# Side-chain replacements in a minibinder against AFR070Wp

The target is AFR070Wp from Eremothecium.

Target sequence: MTDTRDRAPFPYGIKSFDFHTYIPLADPAPALRFRDAVCSEFQDALRSGAANAYEPHMGSIGPHVEAGLGMFEFDVCDADVFTRMLHFFQLNHGPLSVLIHPRTERGELWDHTEGALWLGAQVALDLGALADEAHL

Starting binder sequence: MTEKEIEEVLAELEAEGRSEAVLRVMRNALEKIEAIETPENFETVLRFFNLSDEDIADLMEIYRRVKAQLAAAR

In silico complex, binder last:
């Protein structure tokens, strides 16, 4: 088997996009059902590594500190998968807040502010955490 | 919970010989455990960790213990 990755590259030196979905801890089931739906829809991408899913966080991690919210993350390393995942989130996020940001050479602060997209209500971020060497 | 209170709980769990998986999940959860208002909500989140049935049972016991301690203190 040839170990060649046939992925659609992002332009402008973008390495990937992160999708952070916030989990209302007082009623987490709908957010977690949405996570299951994303995993199901993108199972081929997750299997190949074109996207990655991470365990949910109940506590704070990096800039994601809002009281009452947990968070789950997907990242996407393929531009065609990104287009599909973006639209799937647009159609299906319902009342959930989602932060979508690129990973760029501009740095974490720019990625989470100037480079950020939001679905639903914005969530306050601890921007001071983005200057810390302990990264997301 | 405060960082000091969290570290005290984690130290107790370590002394009790709880698994690394249990300690990892509780370190994740304790900061915001007050917002996780019911054992059913906690169990729902736990399904999304790669955990044995034994570790899930341990975590549910610990959740109830911590919530009871918090209710008594507050």

All structures and binding effects described here are computed predictions; none has been measured.

## Step 1: R24Q and E37D

The binder's Arg24, in helix 2, forms a salt bridge with target Glu55, while its loop residue Glu37 only grazes target Ala26. Replacing both brings a large predicted loss, and the starting design remains the running best. The variant cannot be placed reliably on the target. Glutamine's lack of a positive charge is a plausible cause, though the two replacements are not tested separately.

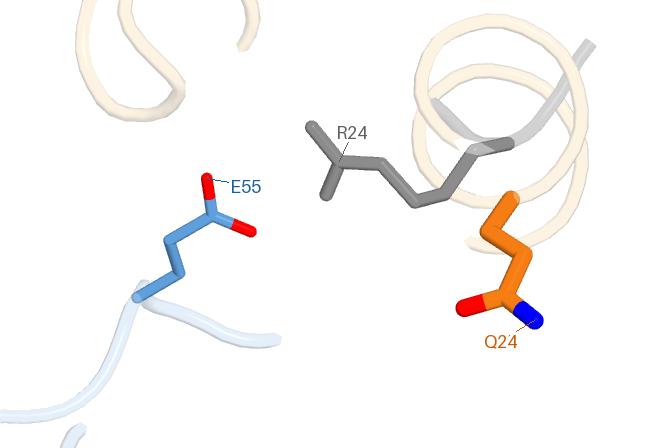
R24Q near target Glu55, overlaid on the earlier pose, with the old side chain gray, the new one orange and target residues blue. Dashes in these pictures mark polar contacts in a single prediction; the text goes by what most predictions agree on, which may be fewer bonds.

## Step 2: K32N

Lys32, in a binder loop, lies against target Leu25, Gly59 and Ser60 and hydrogen-bonds to the backbone of Glu66 and Leu69. Asparagine is expected to enhance affinity, making this the running best. It touches target Leu25 and Gly68 and bonds to the backbone of Met58 and Gly68. A short side chain probably suits these closely spaced target loops better than a long, flexible lysine.

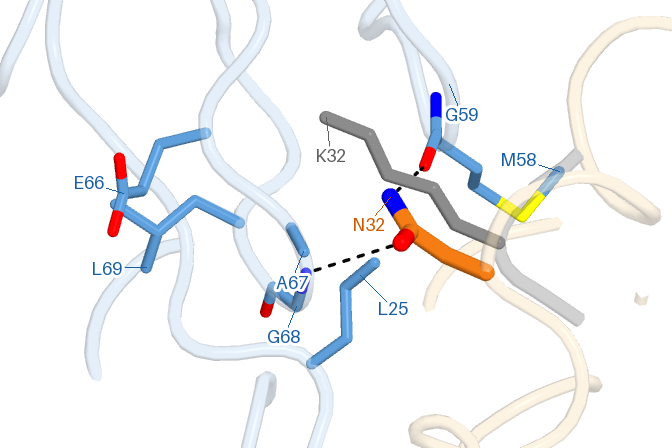
K32N among target Leu25, Met58, Gly68 and their neighbors.

## Step 3: V45K and F48I

In binder helix 3, Val45 meets target Pro28, Leu32 and Met58, and Phe48 meets Leu32, Arg35, Asp36 and Pro56. The predicted loss is large, so the pair is dropped. No dependable binding arrangement emerges. Burying lysine's charge among nonpolar residues would be costly, but isoleucine's shorter reach may also contribute.

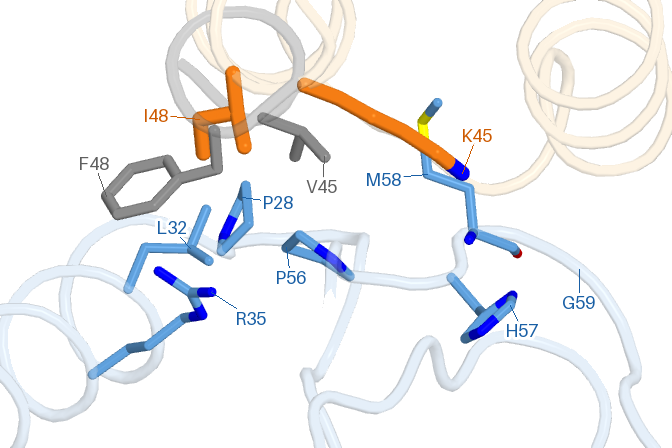
V45K and F48I overlaid on the earlier pose, near target Pro28, Leu32, Arg35 and Met58.

## Step 4: N41W

Binder Asn41, also in helix 3, hydrogen-bonds to the backbone of target Ala26 and rests on Pro28. Tryptophan is expected to reduce affinity sharply and is not kept. The binder's position becomes uncertain, perhaps because the bulky indole cannot fit where a small amide reaches the target backbone.

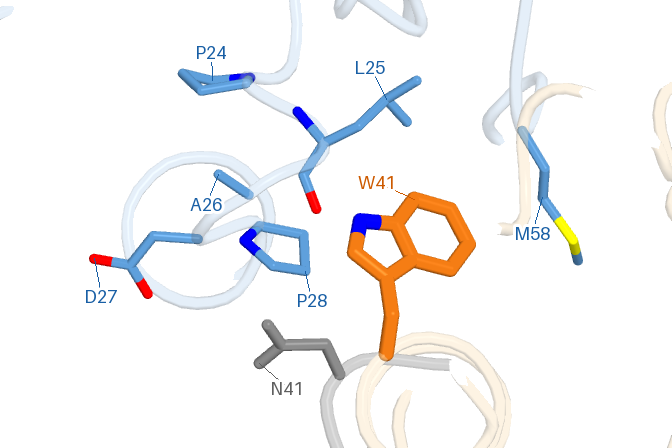
N41W beside target Leu25, Ala26 and Pro28.

## Step 5: N32T and F49Q

Binder Asn32 touches target Leu25 and bonds to the backbone of Met58 and Gly68, while Phe49, just past helix 3, covers target Glu55 and Met58. Together the replacements give a large predicted loss, leaving the running best unchanged.

Thr32 keeps the Leu25 contact and Met58 bond but loses Gly68. Gln49 trades the ring's packing for a hydrogen bond to the backbone of target Pro56, and the binder's Arg24 loses its salt bridge. Either threonine's branching or the loss of nonpolar cover could be responsible.

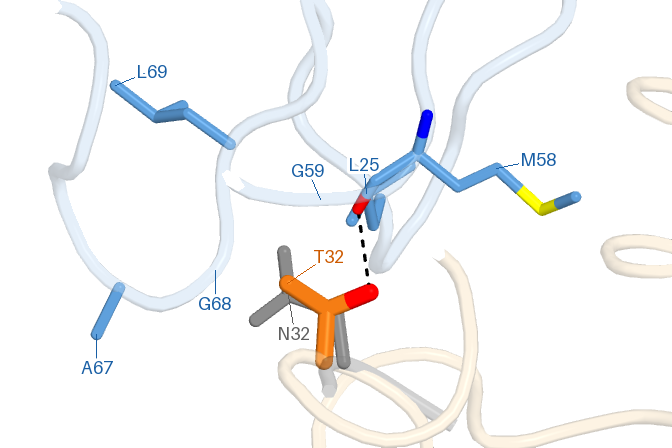
N32T near target Leu25, Met58 and Gly68.

## Step 6: T44I and F48M

Binder Thr44, in helix 3, touches only target Ala29, and Phe48 lies against target Leu32, Arg35, Asp36 and Pro56. The result is a predicted gain, and both replacements join the running best.

Ile44 spans target Pro28, Ala29 and Leu32. Met48 gives up Asp36 but adds Ile23 and Ala31, and its backbone hydrogen-bonds to Arg35. Isoleucine likely matches this nonpolar face of the target helix better than threonine, while methionine can bend into spaces a rigid ring cannot. Neither can be credited alone.

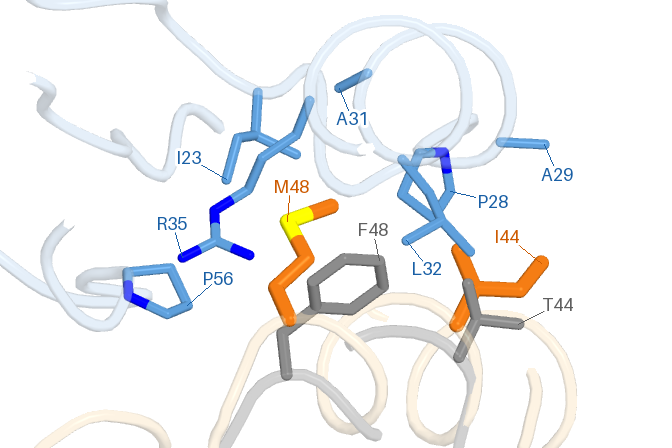
T44I and F48M against target Ile23, Pro28, Ala29, Ala31, Leu32 and Arg35.

## Step 7: N28F and N41D

Binder Asn28, in helix 2, makes hydrogen bonds along the target loop from Pro56 to Gly59, and Asn41 bonds to the backbone of target Ala26. This pair is expected to reduce affinity greatly and is set aside. The model finds no convincing placement. Both replacements remove an amide that can donate hydrogen bonds, and phenylalanine also adds bulk, so either could be at fault.

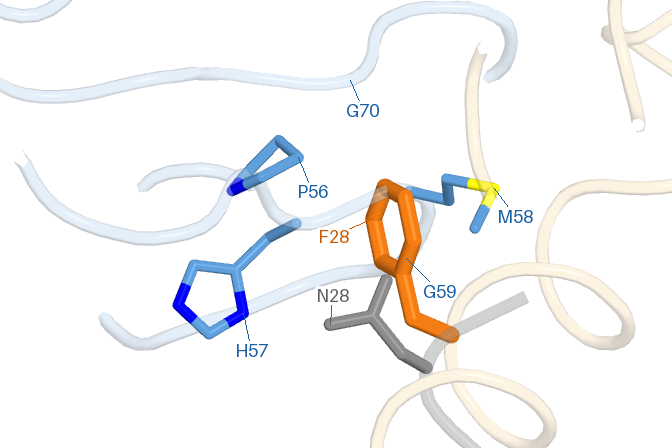
N28F overlaid on the earlier pose, beside target Pro56, His57, Met58 and Gly59.

## Step 8: N32I

Binder Asn32 sits against target Leu25, bonded to the backbone of Met58 and Gly68. Isoleucine produces a large predicted loss, so asparagine stays. Ile32 contacts target Leu25, Met58 and Gly59 but makes no hydrogen bonds, and binder Asn28 loses its backbone bond to Gly59. The branched side chain may crowd the target loop and disturb neighboring contacts.

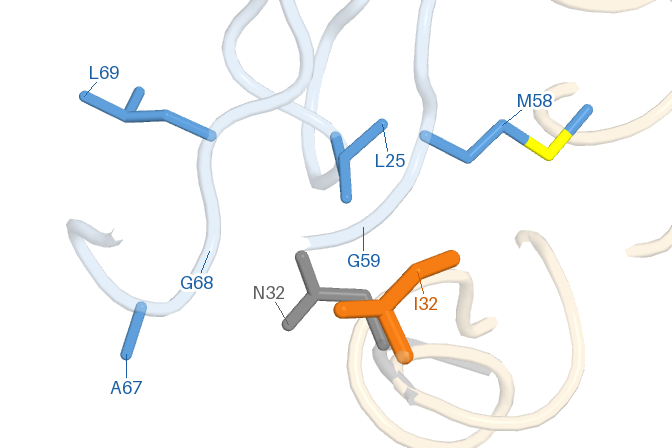
N32I among target Leu25, Met58, Gly59 and Gly68.

## Step 9: A29I and I56R

Binder Ala29, in helix 2, touches target Met58, whereas Ile56, in helix 4, has no lasting contact with the target. With a predicted gain, this variant becomes the running best.

Ile29 still meets Met58, and Arg56 stays out of the interface. Binder Met48 now reaches Met58 too, while Asn28 and Phe42 stop packing against it. A larger nonpolar residue at 29 may cover the methionine better, but an indirect effect of Arg56 cannot be excluded.

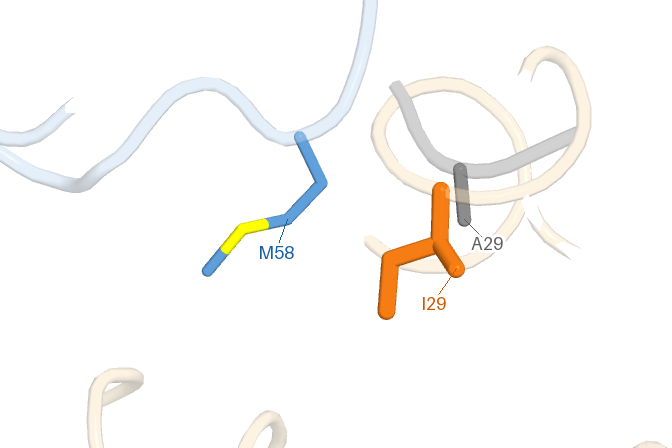
A29I next to target Met58.

## Step 10: F49M

The ring of binder Phe49 lies across target Glu55, Pro56 and Met58. Methionine is expected to reduce affinity and is not adopted. It retains Glu55 and Met58 but loses Pro56, and binder Met48 slips off target Ala31. A broad, flat ring seems to cover this loop better than a narrow chain.

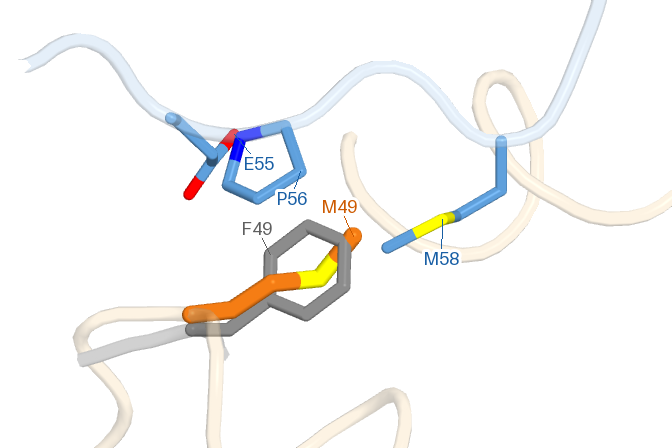
F49M beside target Glu55, Pro56 and Met58.

## Step 11: R47F

Binder Arg47, in helix 3, leans on target Leu32. Phenylalanine leaves predicted affinity about the same, and the running best keeps arginine. The ring makes the same contact, suggesting that either side chain offers enough nonpolar surface and that the charge matters little.

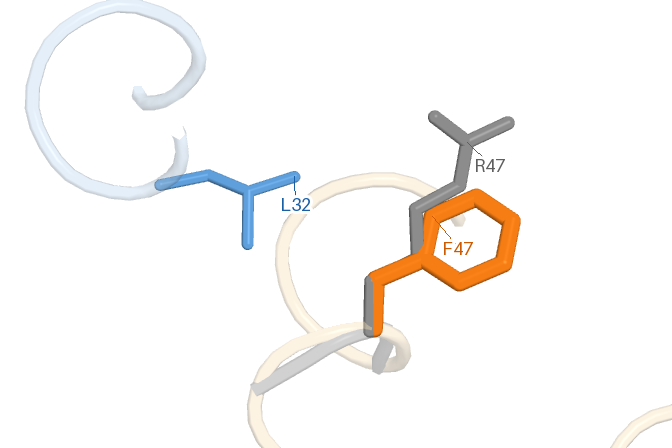
R47F against target Leu32.

## Step 12: I29V and N32A

Binder Ile29 contacts target Met58, and Asn32 touches Leu25 while bonding to the backbone of Met58 and Gly68. There is no clear predicted gain or loss, and neither replacement is carried forward.

Val29 and Ala32 both rest on Met58, and binder Ala35 picks up Leu25. The hydrogen bonds from position 32 vanish at little apparent cost, so a compact shape may matter more there than polarity, although Val29 could be compensating.

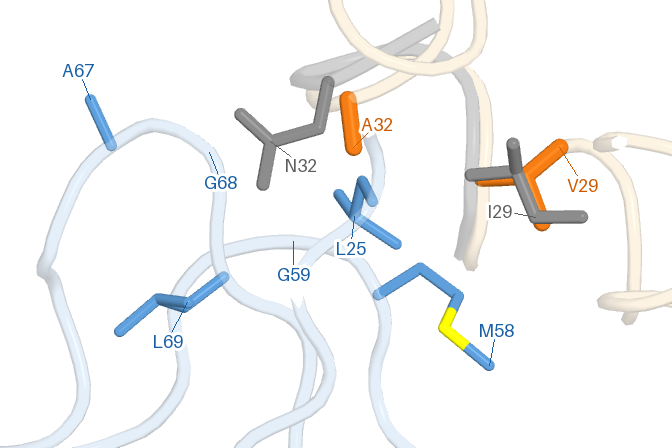
I29V and N32A near target Leu25, Met58 and Gly68.

## Step 13: I36A and I44V

The binder's loop residue Ile36 lies on target Leu25, and Ile44 covers target Pro28, Ala29 and Leu32. Shortening both is expected to reduce affinity substantially, and the running best stands.

Ala36 hardly reaches Leu25, Val44 keeps the same partners, and binder Met48 loses its packing against target Arg35. Uncovering Leu25 is the most visible explanation, but valine may also fill its site less completely.

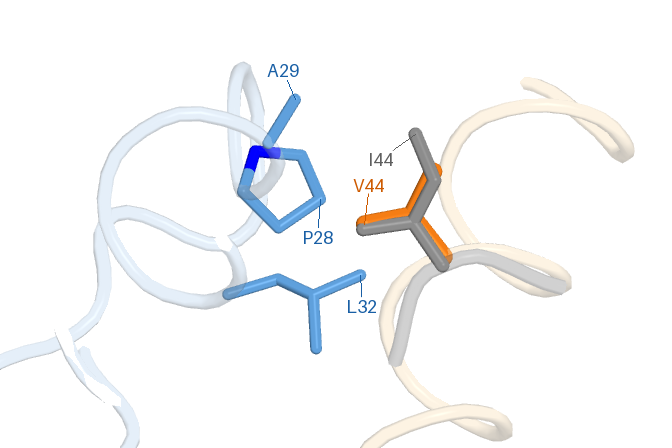
I44V against target Pro28, Ala29 and Leu32.

## Step 14: V45F

Binder Val45 fits against target Pro28 and Met58. A large predicted loss follows, so valine is retained. Phe45 reaches target Ile23, Pro56 and Met58 but leaves Pro28. Binder Met48 and Phe49 both lose Met58, and Asn32 loses its bond to Gly68. The ring appears to make its contacts by displacing its neighbors.

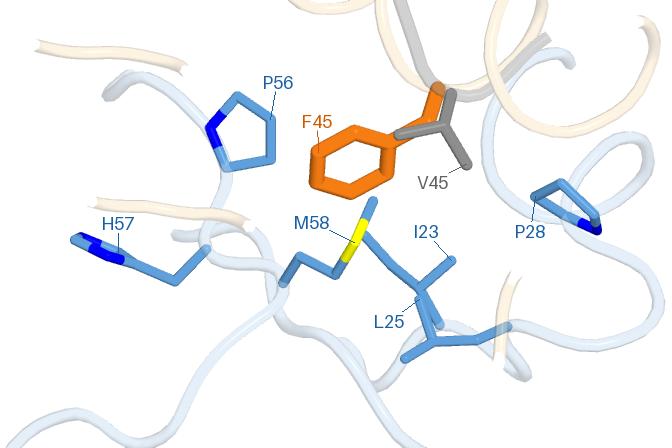
V45F among target Ile23, Pro28, Pro56 and Met58.

## Step 15: N32I

This replacement returns in a binder that now carries Ile29 and Arg56, where Asn32 still touches target Leu25 and bonds to the backbone of Met58 and Gly68. The predicted loss is again large, and asparagine remains. This time no reliable complex is modelled. Given that alanine is tolerated in step 12, branched bulk is a likelier cause than missing hydrogen bonds alone.

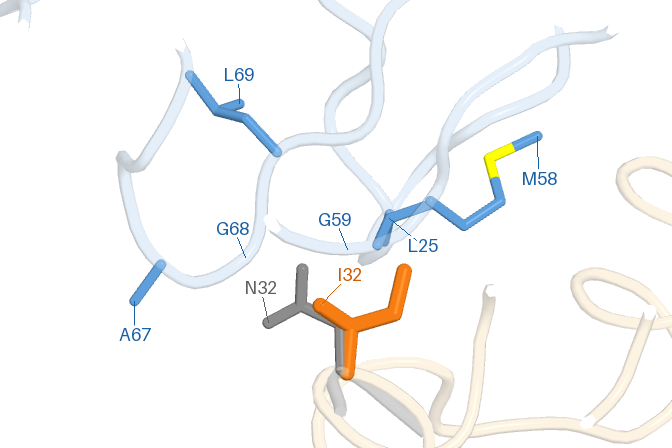
N32I overlaid on the earlier pose, near target Leu25, Met58 and Gly68.

## Step 16: E31D and M48I

The binder's loop residue Glu31 touches target Gly59 and hydrogen-bonds to the side chain and backbone of Ser60. Met48 contacts target Ile23, Ala31, Leu32, Arg35 and Met58. The pair is expected to reduce affinity and is left out.

Asp31 keeps Gly59 and the backbone bond but misses the serine side chain. Ile48 meets Leu32, Pro56 and Met58, losing Ile23, Ala31 and Arg35, while binder Ile44 and Arg47 lose Leu32. Shorter reach at either position could explain the result.

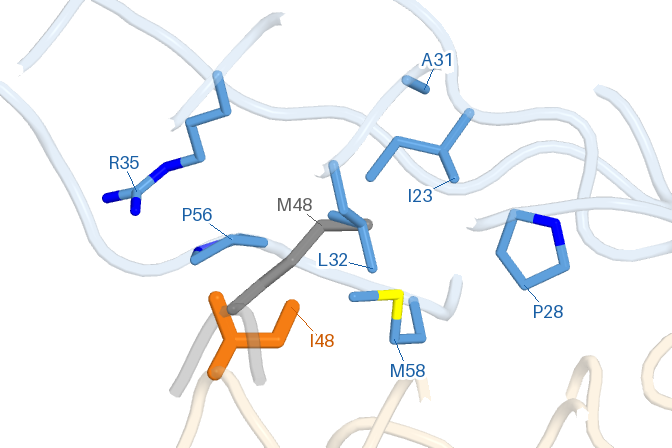
M48I among target Ile23, Ala31, Leu32, Arg35 and Met58.

## The overall best design

The design from step 9 is the best overall, carrying A29I, K32N, T44I, F48M and I56R. Its interface is modelled with confidence, and it shows a large predicted gain over the start.

Final binder sequence: MTEKEIEEVLAELEAEGRSEAVLRVMRNILENIEAIETPENFEIVLRMFNLSDEDRADLMEIYRRVKAQLAAAR

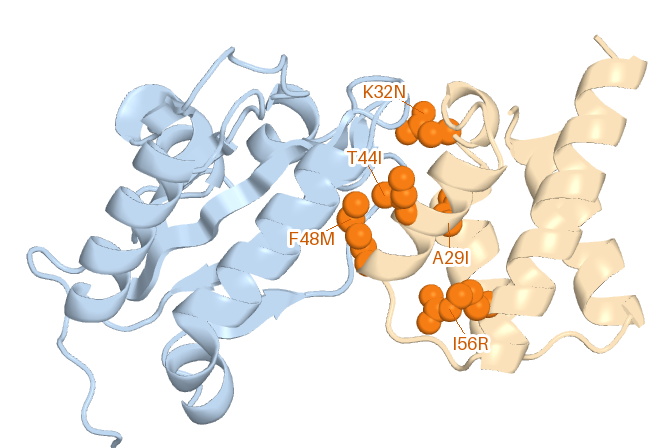
The final complex, with the target pale blue, the binder pale orange and side chains that differ from the start as orange spheres.

## What this target wants from a binder

The predictions favor well-fitted nonpolar cover over target Leu25, Pro28, Leu32 and Met58. On the binder, that means isoleucine or valine at 29, isoleucine at 36 and 44, a compact valine at 45, a flexible methionine at 48 and an aromatic ring at 49. Position 47 accepts arginine or phenylalanine.

Around this patch, the favored designs keep Arg24 paired with target Glu55, Glu31 bonded to target Ser60, and Asn28 and Asn41 bonded to the target backbone. Position 32 does best with a small side chain unbranched at its beta carbon, such as asparagine or alanine.

The clearest things to avoid, by prediction, are isoleucine at 32, large rings at 41 or 45, and giving up the ring at 49. The other preferences, including avoiding charge at 45 and bulk at 28, rest largely on paired replacements and are less certain.